Substitutions in a minibinder against a thioredoxin family protein

The target was a thioredoxin family protein from Candidatus Saccharibacteria.

Target sequence: MRVVMVYREKSEHRMAVETFLREYRYRTGREIETLDPDTREGVAFCRLYDIVEYPTIVAVTDDGVLYQRWRGAQLPTINEVQSAALA

Starting binder sequence: MNAEEFRRELEEMRGEDREEFRRYLFFFELLENTREHLEEKRREEGSADVEDKLKDTRIGLRVFRRKLEEVIERVRRS

The predicted pose of the binder on its target:
């Protein structure tokens, strides 16, 4: 699975998201790639996966199939995201 | 350029340029695989949904390819 976090650094959610990303790296030894939805590349990705709310985490297969999505400020647990990443 | 050729370019990059390139390449590789999967799906059982996803995937590929090429050009000028 490939895991992507879509969020804005200039949002009220920045600190919670960045804390989550640091804890994920610390506990799992893995990185979650990030995208800014307001960039050309972020817009393209968000259109493809119909991402309209931020923050949002998606796990996609290597074939680009959406496996799981977590929308909104209530972030999932690190275990939930790690389990999806390893599926 | 394809993902394999971009991977070779990455090996020659350093510092912030390398990190930027690696991030764009992560998404480019995902989207190349997505396009291949959707094209196979179109051959087996095409649909309006598959066509819409192919369109969006191709747009994404153009955007990330341009970003990768811009980094290469910038690195080659410096």
């Amino acid at each position: 699975m490939r895991v992507v976090m879509v969020y804005r650094e200039k949002s009220e959610h920045r600190m919670a998201v960045e804390t989550f990303l640091r804890e994920y790296r610390y506990r799992t030894g893995r990185e979650i790639e990030t995208l800014d939805p307001d960039t050309r590349e972020g817009v393209a990705f968000c259109r493809l996966y119909d991402i309209v709310e931020y923050p949002t985490i998606v796990a996609v297969t290597d074939d680009g199939v959406l496996y799981q999505r977590w929308r909104g400020a209530q972030l999932p647990t690190i275990n939930e995201v790690q389990s999806a990443a390893l599926a | 350029m394809n993902a394999e050729e971009f991977r070779r370019e990455l090996e020659e990059m350093r510092g912030e340029d390398r990190e930027e390139f690696r991030r764009y390449l992560f998404f480019f590789e995902l989207l190349e695989n997505t396009r291949e999967h959707l094209e196979e799906k179109r051959r087996e059982e095409g649909s309006a949904d598959v066509e819409d996803k192919l369109k969006d995937t191709r747009i994404g590929l153009r955007v990330f390819r341009r970003k990768l090429e811009e980094v290469i050009e910038r690195v080659r000028r410096s």

All structures and effects on binding were computed rather than measured, with each outcome reflecting a model's assessment of the predicted interface.

The first candidate carried D49R and V63A, both in binder helix 3, and predicted affinity rose. Neither aspartate nor arginine at position 49 held a steady contact, and the smaller Ala63 lay against target Arg40 and Glu41 as valine had. Binder Lys53 now reached target Leu48 and binder Phe64 reached target Leu35, while binder Arg23 lost its salt bridge to target Glu33. The helix may have settled more closely, but neither substitution could be credited alone. This candidate became the parent sequence.

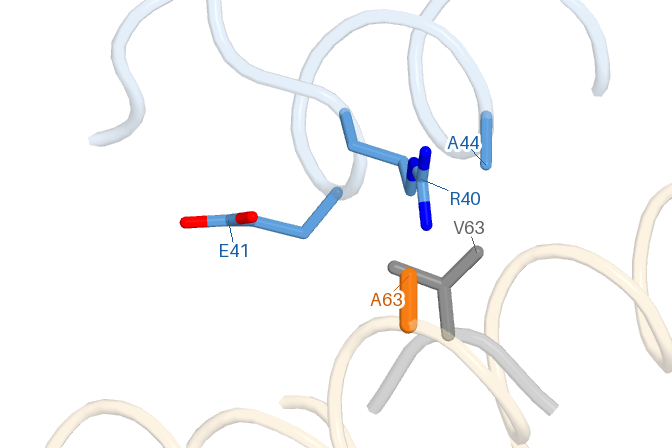
V63A beside target Arg40, Glu41 and Ala44, with the old side chain in gray, the new one in orange and target residues in blue. Only one of the repeated predictions is pictured each time, with dashes for its possible hydrogen bonds; only those that persist from model to model count as bonds in the text.

With F27L in helix 2 and D56N in helix 3, predicted affinity fell. Binder Phe27 had rested on target Val4, Glu33, Leu35 and Phe45, a largely hydrophobic patch, of which leucine reached only Leu35. Binder Asn56 kept the aspartate's contacts with target Arg47 and Leu48. Although some contacts formed elsewhere, poorer coverage of the patch seemed the likelier cause, and the parent sequence was retained.

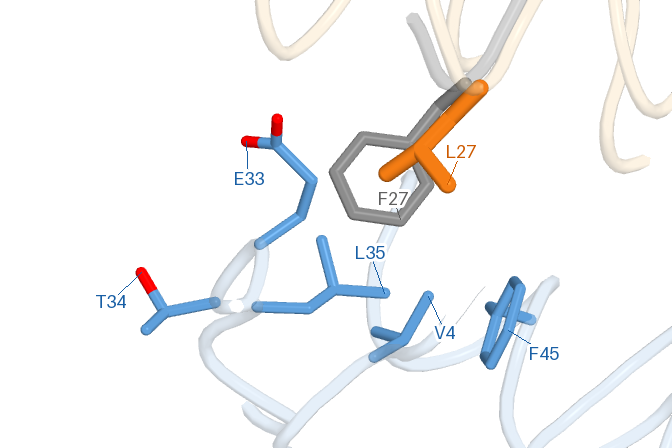
F27L with target Val4, Glu33, Thr34, Leu35 and Phe45.

Combining T34K in helix 2 with F64W in helix 3 made predicted affinity fall sharply. Binder Thr34 had sat against target Gly64, and binder Phe64 against target Leu35 and Glu41. The candidate adopted another pose, with its Lys34 forming a salt bridge to target Glu23 and its Trp64 lying on target Met15, Ala16 and Thr19. One or both larger side chains may have fitted the original site poorly. Neither was kept.

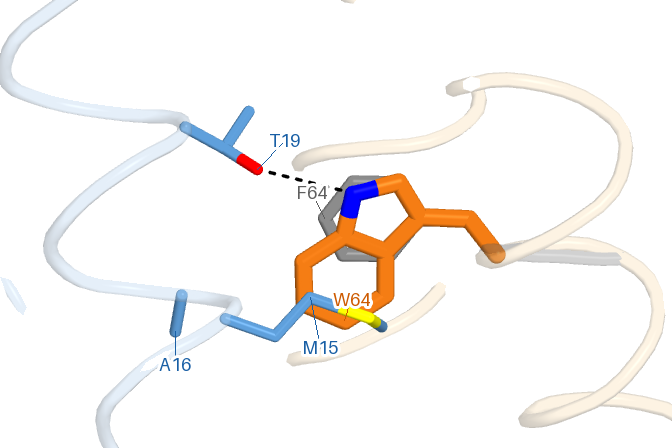
F64W near target Met15, Ala16 and Thr19, with the old binder superimposed on the new pose.

The next candidate paired Y24R and F27Y in helix 2, and its predicted affinity fell. Binder Arg24 formed a salt bridge with target Glu41, which tyrosine had only grazed. Binder Tyr27 kept the hydrophobic contacts and hydrogen-bonded to the backbone of target Thr34, but no longer lay against target Glu33. Binder Lys53 and Phe64 also lost their contacts with target Leu48 and Leu35, respectively. The new polar bonds apparently did not repay the lost packing, and the candidate was dropped.

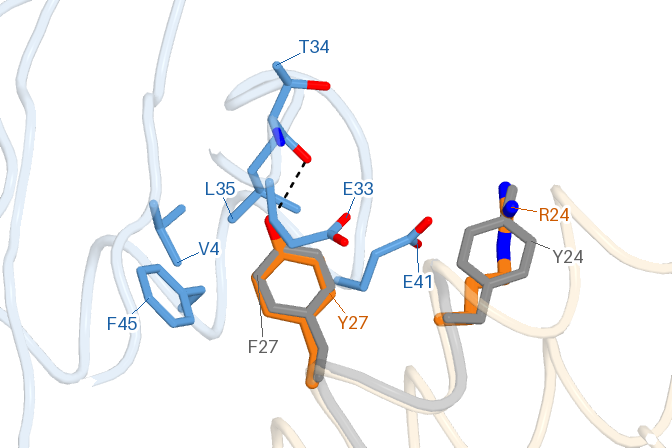
F27Y and Y24R among target Val4, Glu33, Thr34, Leu35, Glu41 and Phe45.

After F26H and F27N in helix 2, predicted affinity fell steeply. The two binder phenylalanines had together covered target Arg2, Val4, Glu33, Leu35 and Phe45. The candidate could not be placed reliably, so its contacts were unknown. Smaller, more polar side chains would be expected to bury this surface less effectively, and the parent sequence stood.

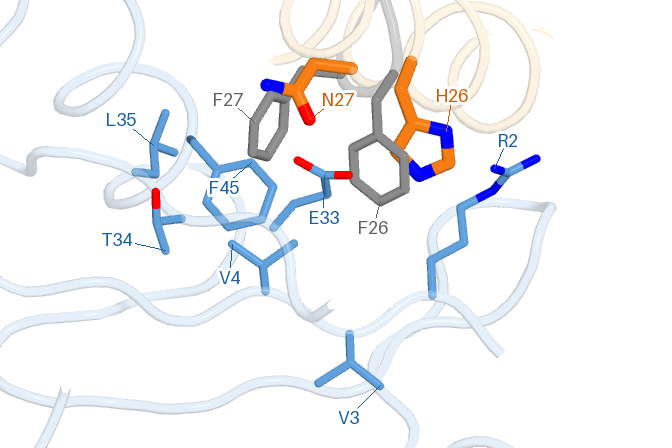
F27N and F26H overlaid on the earlier pose, near target Arg2, Val4, Glu33, Leu35 and Phe45.

F27H and N33H, both in helix 2, produced a large fall in predicted affinity and were discarded. They removed the binder's phenyl ring from the hydrophobic patch and the asparagine that hydrogen-bonded to the backbone of target Asp62. No dependable pose emerged to show what either histidine did instead.

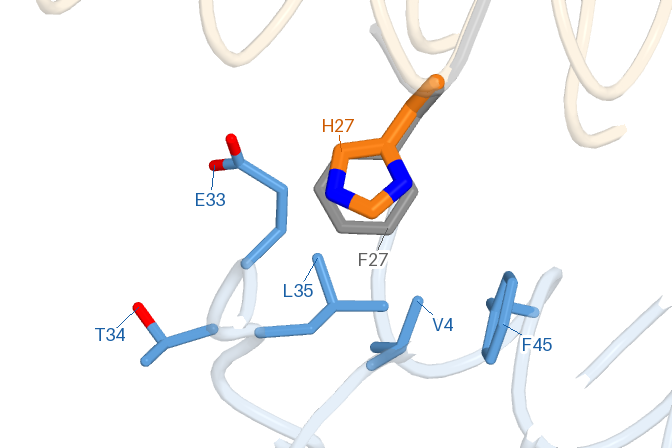
F27H overlaid on the earlier pose, beside target Val4, Glu33, Leu35 and Phe45.

When F27L in helix 2 was joined by F64I in helix 3, predicted affinity fell far below that of the parent sequence. Binder Leu27 only brushed target Val4 and Leu35, while binder Ile64 kept target Glu41 but lost Leu35. Binder Leu30 shifted from target Val60 to Phe45. Both substitutions preserved hydrophobicity, which suggested that the size and flat shape of the rings around target Leu35 also mattered. The pair was set aside.

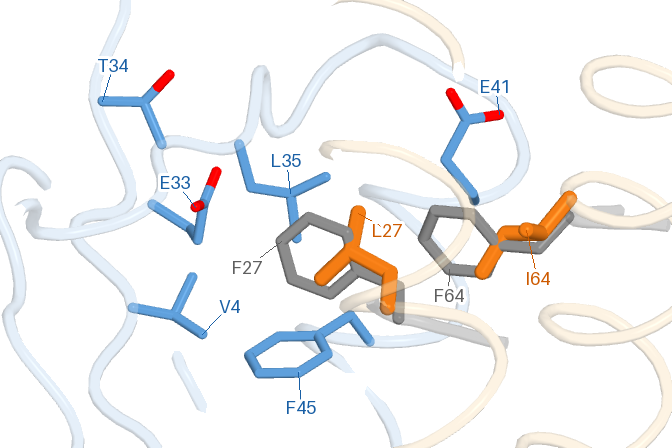
F27L and F64I with target Val4, Leu35, Glu41 and Phe45.

R23K and L30Y were introduced in helix 2, and predicted affinity fell markedly. Binder Lys23 hydrogen-bonded to target Thr34, which arginine had scarcely reached. Binder Tyr30 kept the leucine's contacts with target Arg2 and Val60, and added target Gly64 and a hydrogen bond to Tyr49. However, binder Asn33 lost its bond to the target Asp62 backbone, and binder Lys53 left target Leu48. The bulkier ring may have displaced neighboring parts of the interface. Neither substitution was carried forward.

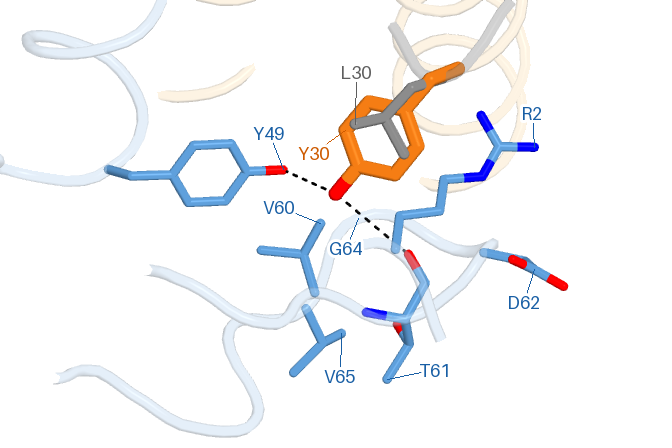
L30Y among target Arg2, Tyr49, Val60, Asp62 and Gly64.

For the candidate with Y24I and F27P in helix 2, predicted affinity fell heavily. Binder Tyr24 had made only marginal contact with target Glu41, whereas Phe27 had covered the hydrophobic patch. The new placement was too uncertain to interpret, but proline lacks both an aromatic ring and the backbone hydrogen that sustains a helix. The parent sequence was unchanged.

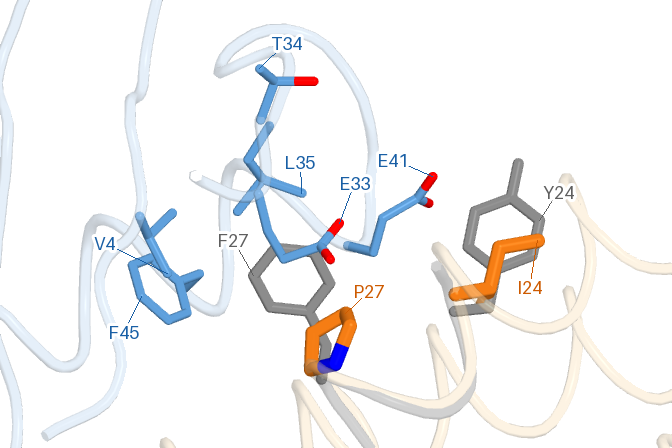
F27P and Y24I overlaid on the earlier pose, near target Val4, Leu35, Glu41 and Phe45.

Pairing F27Y in helix 2 with K53F in helix 3 led to a steep fall in predicted affinity. The binder docked differently: its Tyr27 lay on target Ala16, Thr19 and Phe20, away from the usual patch, and its residue 53 exchanged target Leu48 for target Arg22 and Tyr26. Tyr27 had occupied the original site in an earlier candidate, so it did not by itself explain the move. Both substitutions were rejected.

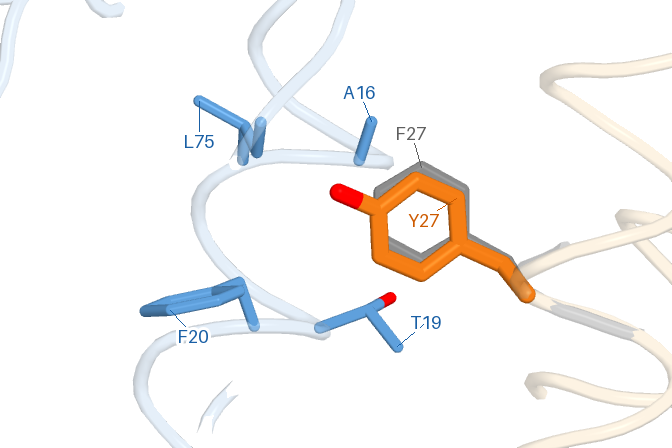
F27Y near target Ala16, Thr19, Phe20 and Leu75, with the old binder superimposed on the new pose.

T34V and H37K in helix 2 left predicted affinity about the same. Binder residue 34 traded target Gly64 for Leu48, and binder Lys37 added a salt bridge to target Asp63, which histidine had simply rested against. Binder Arg49 also paired with target Asp50, while binder Asp56 lost target Leu48. Charge pairs at a protein surface compete with water, which may explain the lack of net gain. The parent sequence was kept.

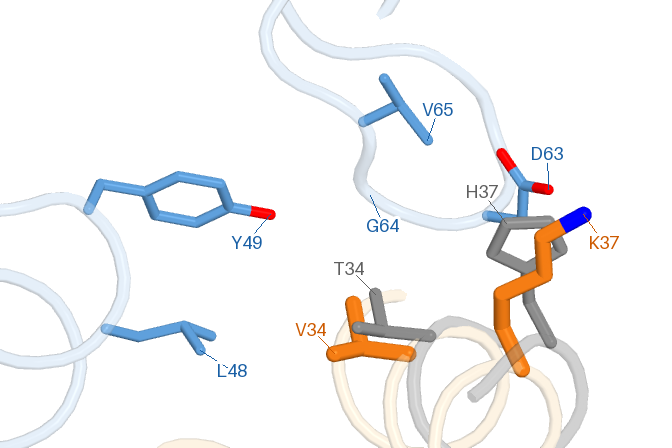
T34V and H37K with target Leu48, Tyr49, Asp63, Gly64 and Val65.

With F26W in helix 2 and T57A in helix 3, predicted affinity rose. Binder Trp26 preserved the packing against target Arg2, Val4 and Glu33 and added a backbone hydrogen bond with Arg2. Binder Ala57 settled onto target Leu48, which threonine had hardly touched. Elsewhere, binder Thr34 gained target Leu48 and a hydrogen bond to Tyr49, and binder His37 reached target Val65. A broader ring on the target's strands and a smaller residue against its helix may together have improved the fit. Both entered the parent sequence.

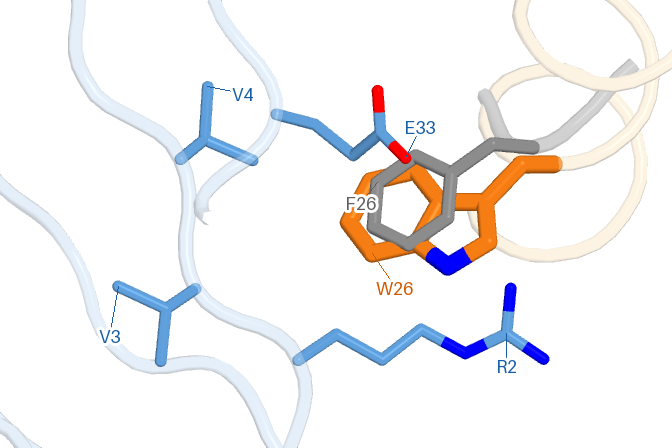
F26W beside target Arg2, Val3, Val4 and Glu33.

The helix 3 substitutions I59D and K67R brought a further rise in predicted affinity. Binder Asp59 largely gave up the isoleucine's contact with target Ala44. Binder Arg67 stayed against target Glu41 and formed a salt bridge that lysine had not, perhaps through its longer reach and broad charged group. Binder Thr34 lost its hydrogen bond to target Tyr49. The salt bridge was a plausible source of the gain, though it was not tested alone, and this candidate became the parent sequence.

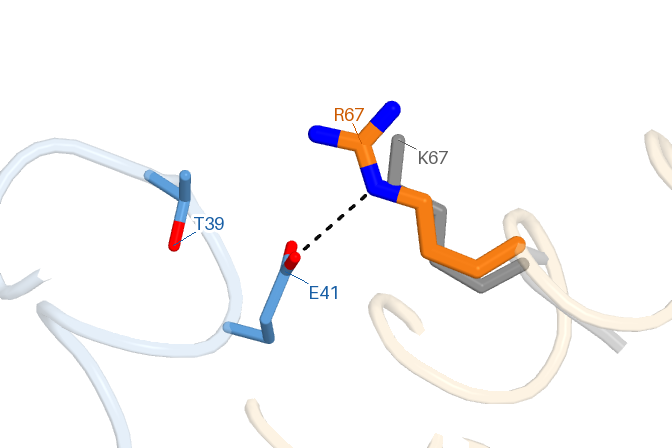
K67R beside target Thr39 and Glu41.

L30Y in helix 2 was then combined with K53L in helix 3, and predicted affinity fell sharply. Binder Tyr30 again added contacts with target Tyr49 and Gly64, and again binder Asn33 lost its hydrogen bond, as did binder Trp26 this time. Binder Lys53 had bonded to the backbone of target Arg47 and Leu48 and paired with Asp50, whereas the nonpolar leucine merely skimmed Leu48. Either substitution could have been costly, and neither was retained.

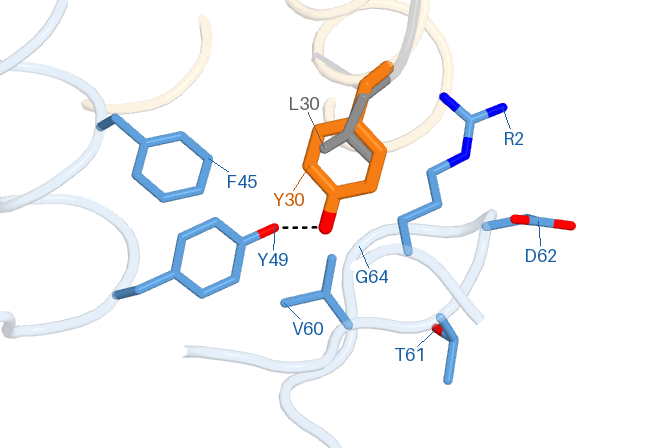
L30Y with target Arg2, Phe45, Tyr49, Val60, Asp62 and Gly64.

In the candidate bearing T34H and H37K in helix 2, predicted affinity was essentially unchanged. Binder His34 kept the threonine's contacts with target Leu48 and Gly64, added Asp63 and Val65, and hydrogen-bonded to the backbone of that target loop. Binder Lys37 again formed a salt bridge with target Asp63, but binder Trp26 lost its backbone hydrogen bond. Extra loop contacts thus brought no net benefit, and the parent sequence remained.

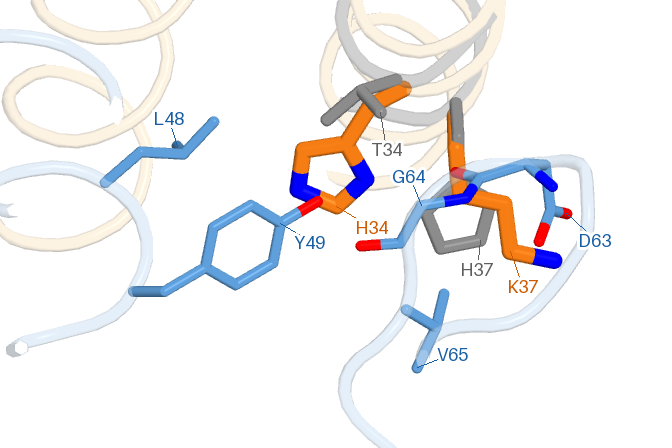
T34H and H37K among target Leu48, Tyr49, Asp63, Gly64 and Val65.

On introducing F27I in helix 2 and R67F in helix 3, predicted affinity fell by a wide margin. Binder Ile27 touched target Leu35 and Glu41 but lost Val4, Glu33 and Phe45. Binder Phe67 lay against target Arg40 and could not replace the salt bridge to Glu41. Both losses probably contributed, and the candidate was discarded.

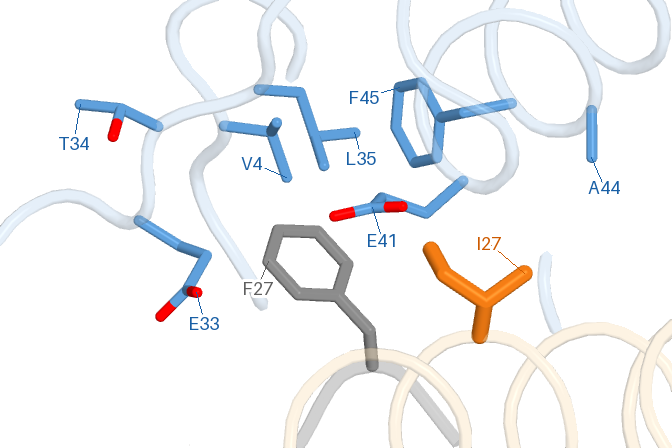
F27I with target Val4, Glu33, Leu35, Glu41 and Phe45.

The best design overall carried F26W, D49R, T57A, I59D, V63A and K67R, and its predicted affinity was far above that of the starting binder, with a confidently modelled interface.

Final binder sequence: MNAEEFRRELEEMRGEDREEFRRYLWFFELLENTREHLEEKRREEGSARVEDKLKDARDGLRAFRRRLEEVIERVRRS

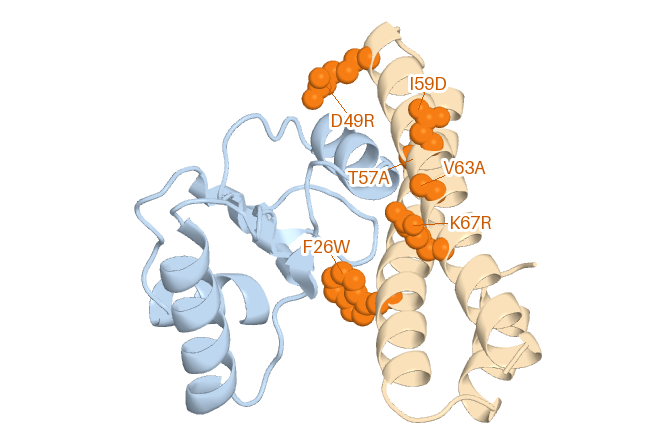
The final complex, with the target in pale blue, the binder in pale orange and side chains that differ from the start as orange spheres.

The predictions favored a hydrophobic center on binder helix 2: Phe27 on target Val4, Leu35 and Phe45, a large aromatic such as Trp26 over target Arg2, Val4 and Glu33, and the more compact Leu30 against target Arg2 and Val60. Polar contacts flanked it, with binder Arg22 paired to target Glu33 and binder Asn33 bonded to the target Asp62 backbone. On helix 3, they favored Phe64 against target Leu35, alanines at 57 and 63, and positive side chains facing target acids, namely Arg49 and Lys53 at Asp50 and Arg67 at Glu41. Because substitutions came in pairs, these individual preferences remained inferences.

The predictions disfavored every candidate that replaced binder Phe27, whether with an aliphatic residue, a polar one, proline or tyrosine. They also disfavored those that put tyrosine at binder position 30 or replaced Lys53 or Phe64. Added bonds to the target loop around Asp63 gave no net gain, and preserving the aromatic packing appeared to matter more than accumulating new polar contacts.